# A minibinder for a cyanobacterial acyl-CoA thioesterase

Target, an acyl-CoA thioesterase from Cyanophyceae: MSEEQQNQPQLPPTDAIDSPSTQLLENWYKYPVRVQPHHTDYAGIVWHGSYIAWMEEARVECLRSIGIQFADLVALGCDLPVVDLSVRYHRSLHLGLPAVVKARMAEVSGVRIKWDYIIESPDSQELYVTAKVTLVALDREKGKIMRQLPASVQDVLSRLSTGVRG

Starting minibinder: GDDAVYELTIRAEIVEDEDDDDRLDVFVFAILRRPTDEPDPDPLGGRSDDEILRDALRIAARMFAPANSRAHLFAALAS

The site centres on the target strand from Val83 to Tyr89. Nearby lie a helix carrying His48 and Ile52, and loops carrying Asp41, Trp47, Pro81, Leu138 and Lys144. The binder's first strand pairs with the target strand through backbone hydrogen bonds, while its helix and a long loop cover the adjoining surface.

Every structure and binding outcome here is computed, with no experimental measurement behind it. Each mutant is compared with the parent, the best design up to that point.

## The paired strands and the helix beside them

Arg47Ser with Phe64Tyr leaves predicted binding about the same, and the parent stays. Binder loop position 47 only grazes target Trp47 with either side chain. On the helix, Tyr64 extends the phenylalanine's contact with target Val82 to Pro81 and Val83, but binder Arg62 loses its salt bridge to target Glu56. The changes may offset each other.

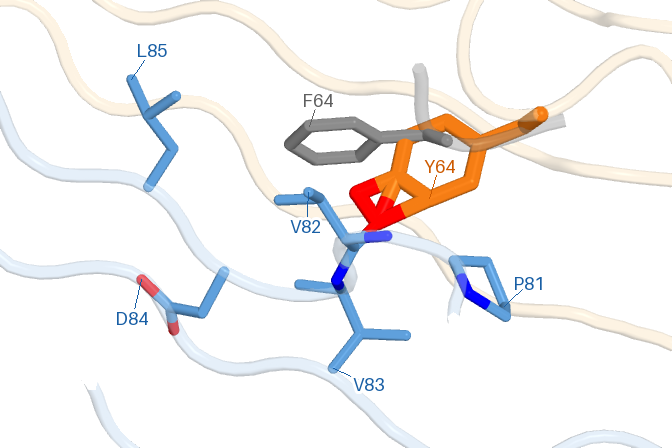
Phe64Tyr beside target Pro81, Val82 and Val83, with the old side chain gray, the new one orange and target residues blue. Here and below, any dashes link polar atoms that lie close in one sampled model; the text counts only contacts that most of the models share.

Glu7Tyr, Leu8Phe and Arg47Leu together are predicted to bind far worse and are discarded. No reliable pose emerges. In the parent, Glu7 hydrogen-bonds to target Ser86 and forms a salt bridge with Arg88, while the Leu8 backbone pairs with Val87. Tyrosine cannot supply that charge, and phenylalanine may crowd the paired strands, though no single cause is isolated.

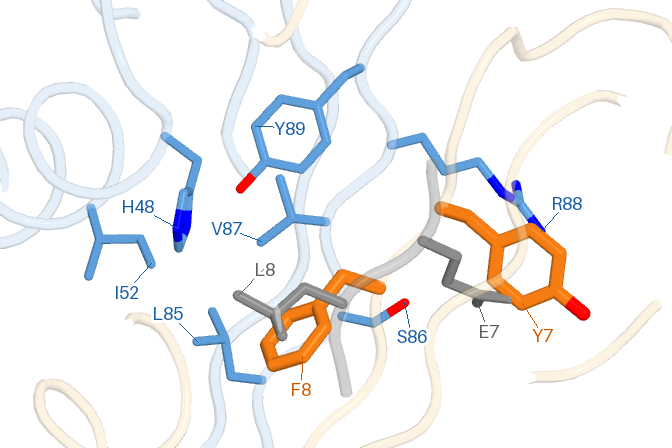
Leu8Phe and Glu7Tyr near target His48 and the strand from Leu85 to Tyr89.

With Pro66Ser and Ala67Met, the modelled interaction gets stronger, and this mutant becomes the parent. At the end of the binder helix, Ser66 gives up the proline's contact with target Leu138. Met67 reaches both Leu138 and Pro81, where alanine made no lasting contact. A long, flexible, nonpolar side chain plausibly suits this hydrophobic patch, although the gain belongs to the pair.

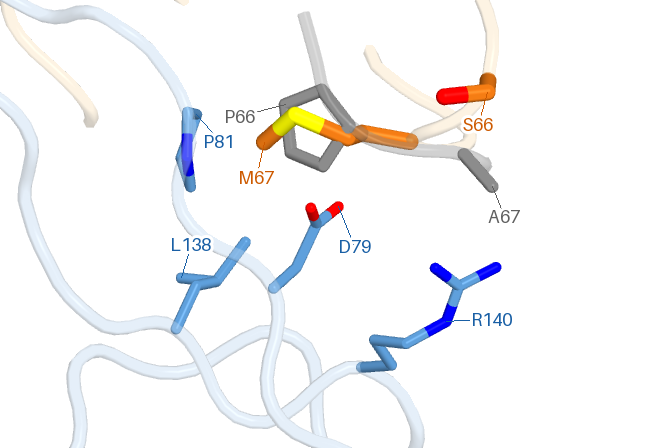
Ala67Met and Pro66Ser with target Asp79, Pro81, Leu138 and Arg140.

The combination of Leu8Tyr, Ile10Tyr and Ile52Gln is computed to be strongly unfavorable and is dropped. It cannot be placed confidently on the target. Parent residues Leu8 and Ile10 pair with target Val87 and Leu85, and binder Ile52 rests against target His48. Neighbouring aromatic rings on one face of the strand may not fit, and glutamine also makes the helix contact more polar.

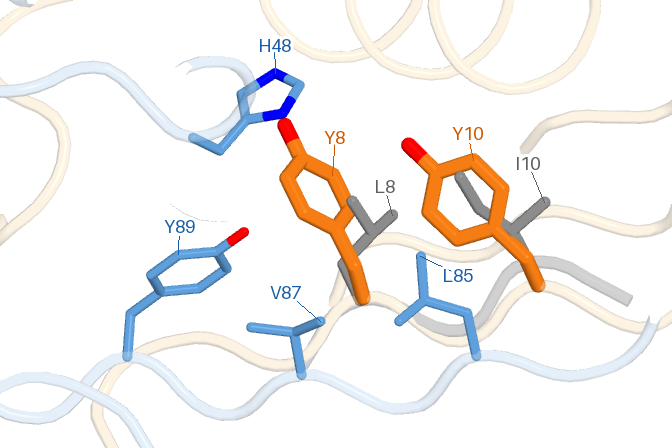
Leu8Tyr and Ile10Tyr near target His48, Leu85, Val87 and Tyr89.

Arg11Phe, Leu24Val and Arg47Leu make the modelled interaction much weaker, so the parent is kept. Phe11 still lies against target Asp84, but without arginine's salt bridge. The shorter Val24, on the binder's second strand, keeps target Gly143 and loses Leu138. Leu47 touches target Trp47 as arginine did. Putting a nonpolar ring beside an acid is one plausible cost.

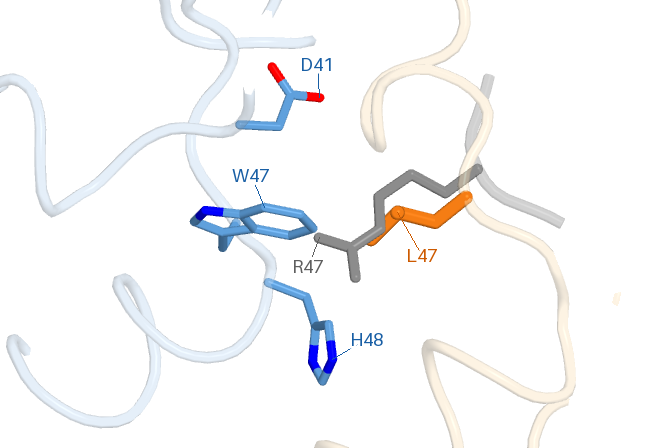
Arg47Leu with target Asp41, Trp47 and His48.

## The strand's edge and the flanking loops

The mutant carrying Val5Leu, Tyr6Ala and Leu24Tyr is predicted to bind better and becomes the parent. Leu5 keeps contact with target His90 and restores a backbone hydrogen bond to Tyr89 that was present at the start. Ala6 retains both its backbone bond and its packing with Tyr89, so a ring appears unnecessary there. Tyr24 trades target Leu138 and Gly143 for Lys144 and a hydrogen bond to the Ile145 backbone, contacts that binder Glu16 loses. Either end of the interface could account for the gain.

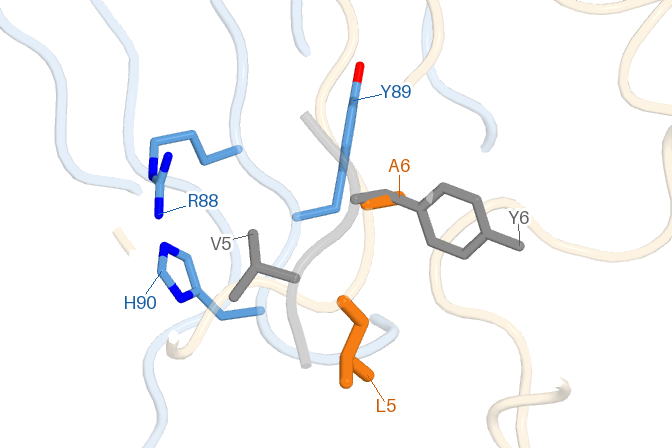
Tyr6Ala and Val5Leu beside target Arg88, Tyr89 and His90.

Asp42Arg, Gly46Ala and Met63Ile are predicted to bind worse as a set and are not kept. Binder Asp42 only brushed target Ile45 and Ser92, and arginine finds no stable partner. Ala46 keeps the backbone hydrogen bond to target Asp41 and adds packing there. On the helix, Ile63 touches target Pro81 and Val83 as well as methionine's Val82. These added contacts do not explain the decline.

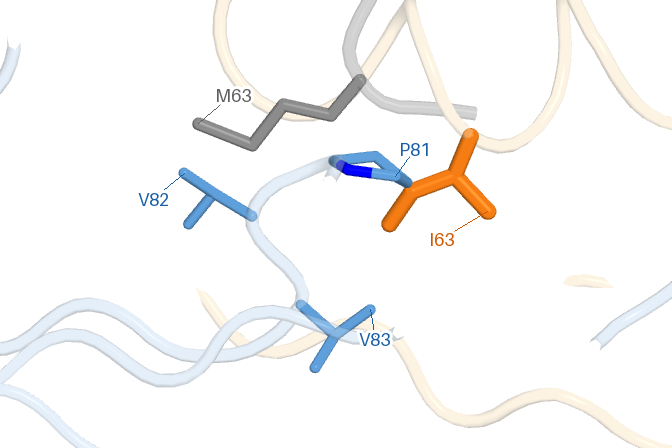
Met63Ile near target Pro81, Val82 and Val83, with the old binder laid onto the new pose.

## The middle of the strand and the surface around His48

For Leu8Ile with Ile10Arg, predicted binding is far worse, and the parent stands. The model settles on no dependable arrangement. Parent Leu8 touches target His48 and pairs with Val87, while Ile10 lies against Leu85. Arginine would bring a long, charged side chain to that nonpolar spot, a likelier problem than exchanging leucine for its isomer.

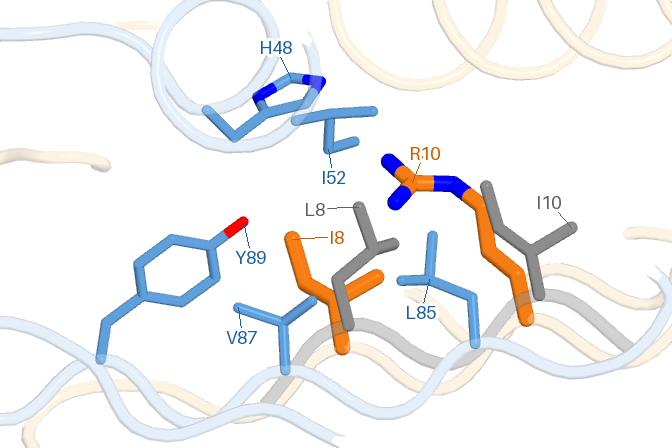
Leu8Ile and Ile10Arg near target His48, Ile52, Leu85, Val87 and Tyr89.

Ile10Ala with Asp55Glu is computed to be favorable, giving a new parent. Ala10 gives up packing on target Leu85 but keeps the backbone pairing. On the helix, Glu55 preserves aspartate's hydrogen bond to target His48. Elsewhere, binder Thr9 and Pro41 gain contact with target Ser86 and Ile45, and binder Leu44 forms a backbone hydrogen bond with His48. A smaller residue at position 10 may let the binder settle differently, though the longer acid could also contribute.

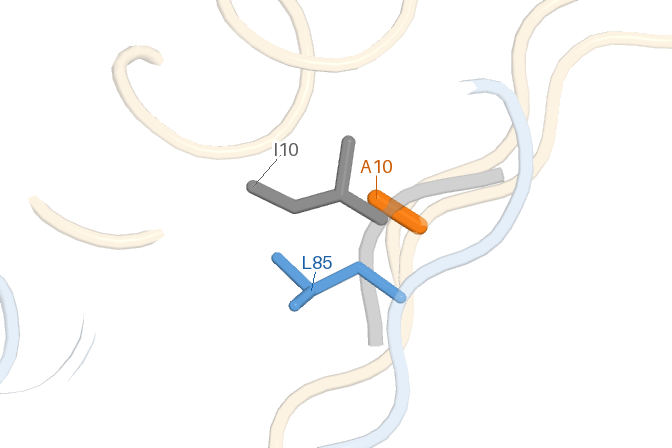
Ile10Ala opposite target Leu85.

The modelled interaction weakens sharply with Leu5Tyr and Leu44Ala, which are set aside. Tyr5 keeps its backbone bond and spreads over target Tyr89, His90 and Arg91. Ala44 loses leucine's packing on His48 and Tyr89 along with the backbone bond to His48, and the binder shifts. Leu44 probably anchors the long loop, although the larger residue at position 5 might also drive the shift.

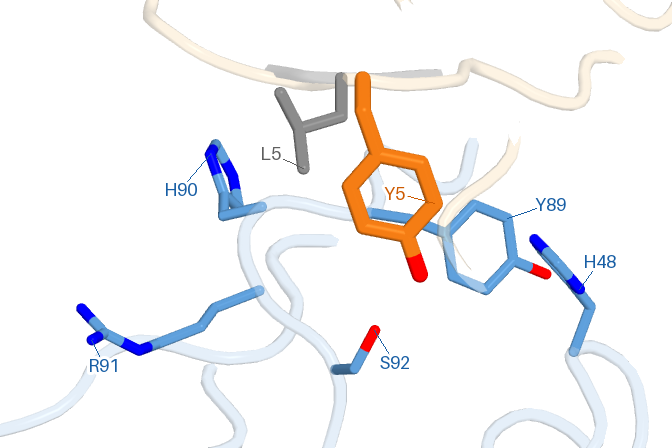
Leu5Tyr with target His48, Tyr89, His90, Arg91 and Ser92.

Leu8Val, Thr9Ile and Ser66Val make no clear difference to predicted binding and are not carried forward. Val8 keeps the pairing with target Val87 and touches Tyr89, so a branched side chain can fit here. Ile9 largely loses threonine's contact with target Ser86, while Val66 rests on Leu138, which serine hardly reached. Small gains and losses may balance.

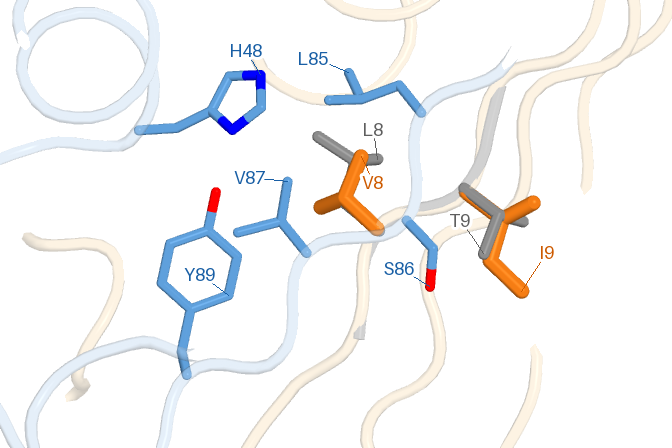
Leu8Val and Thr9Ile beside target His48, Leu85, Ser86, Val87 and Tyr89.

Asp3Glu with Ala10Ile is computed to be unfavorable, so the parent remains. Binder loop position 3 scarcely touches target His90 with either acid. Ile10 regains its packing on Leu85, but the contacts that Thr9, Pro41 and Leu44 gained alongside Ala10 disappear. Glu55 is still present, which supports the inference that the small side chain at position 10 helps.

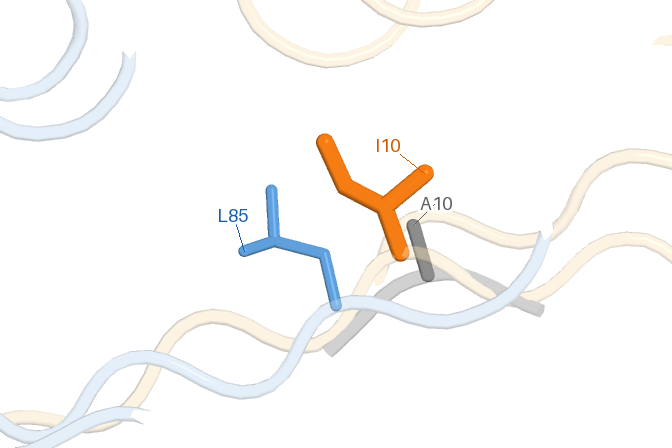
Ala10Ile opposite target Leu85.

## The loops facing Asp41, Arg88 and Lys144

Gly46Ala with Arg47Pro is predicted to bind much worse and is dropped. Ala46 keeps the hydrogen bond to target Asp41 and packs against Asp41 and Tyr42, while Pro47 still touches target Trp47. However, binder Leu44 loses its packing on His48. Both mutations restrict the backbone, which may keep the loop from its preferred shape.

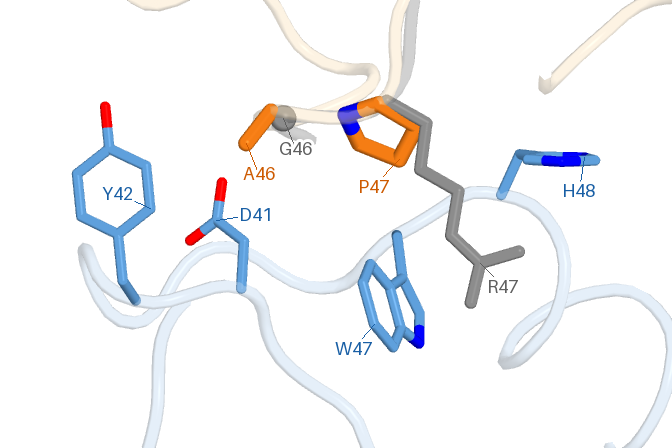
Gly46Ala and Arg47Pro with target Asp41, Tyr42, Trp47 and His48.

Asp2Asn with Gly46Ala weakens the modelled interaction, and neither is kept. Neutral Asn2 loses the salt bridge to target Arg88 and hardly touches it. Ala46 again adds packing on target Asp41 and Tyr42. Every mutant containing Ala46 is predicted to bind worse, but it never appears alone, and here the lost charge is also a reasonable explanation.

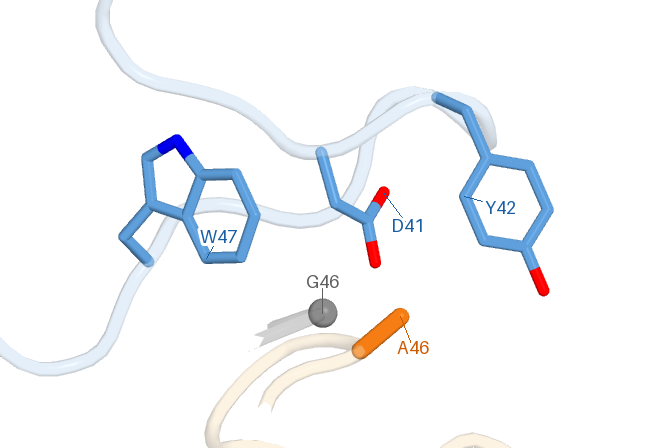
Gly46Ala beside target Asp41, Tyr42 and Trp47.

Predicted binding holds roughly steady with Asp22Glu and Ala60Gly, and the parent is retained. Glu22 loses aspartate's salt bridge to target Lys144, while helix position 60 only skims target Val82 before and after. That peripheral salt bridge appears to contribute little.

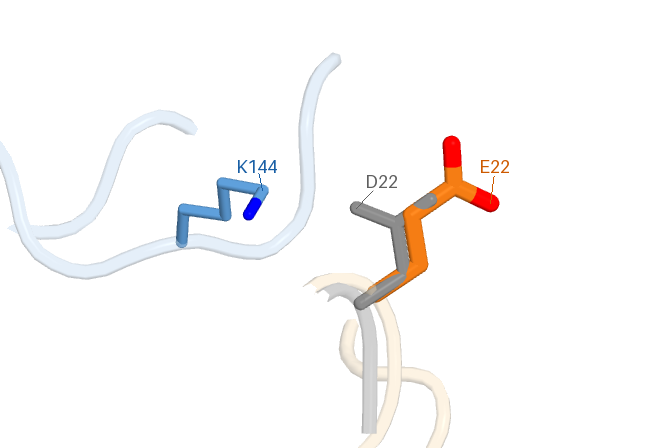
Asp22Glu near target Lys144.

## The interface as a whole

The best design carries Val5Leu, Tyr6Ala, Ile10Ala, Leu24Tyr, Asp55Glu, Pro66Ser and Ala67Met. It is predicted to bind far better than the starting design, with a confidently modelled interface.

Its sequence: GDDALAELTARAEIVEDEDDDDRYDVFVFAILRRPTDEPDPDPLGGRSDDEILREALRIAARMFASMNSRAHLFAALAS

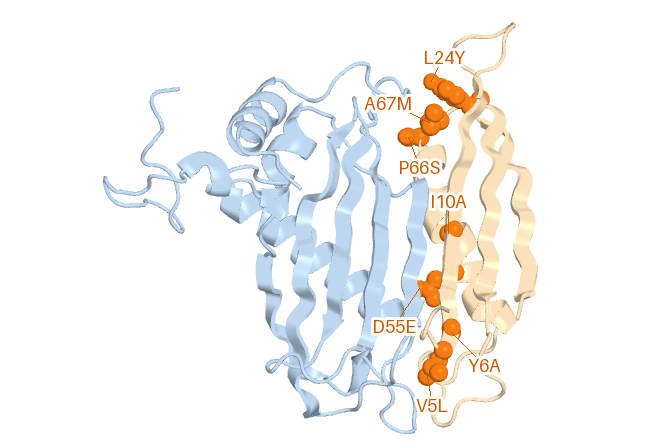
The whole final complex, with the target pale blue, the binder pale orange and side chains that differ from the start as orange spheres.

The predictions favor a binder strand whose residues 5, 6, 8, 10 and 12 pair by their backbones with target Tyr89, Val87, Leu85 and Val83. Modest side chains suit it: alanine at 6 and 10, and leucine or valine at 8. Acids at binder positions 2 and 7 complement target Arg88, and Arg11 sits beside target Asp84.

Around the strand, the favored design places Leu44 against target His48 and Tyr89, Glu55 within hydrogen-bonding reach of His48, and Tyr24 against Lys144. Nonpolar binder residues Ile59, Met63 and Met67 cover the patch formed by target Pro81, Val82 and Leu138.

The predictions argue against aromatic residues at binder position 8, bulky or charged ones at 10, shortening Leu44, stiffening the loop at Gly46 and Arg47, and removing the charges that face target Arg88 and Asp84. Each preference is inferred from mutations made in combination. Across these mutants, extra side-chain contact alone is a poor guide to predicted binding, and keeping the strand paired and the loop seated appears to matter more.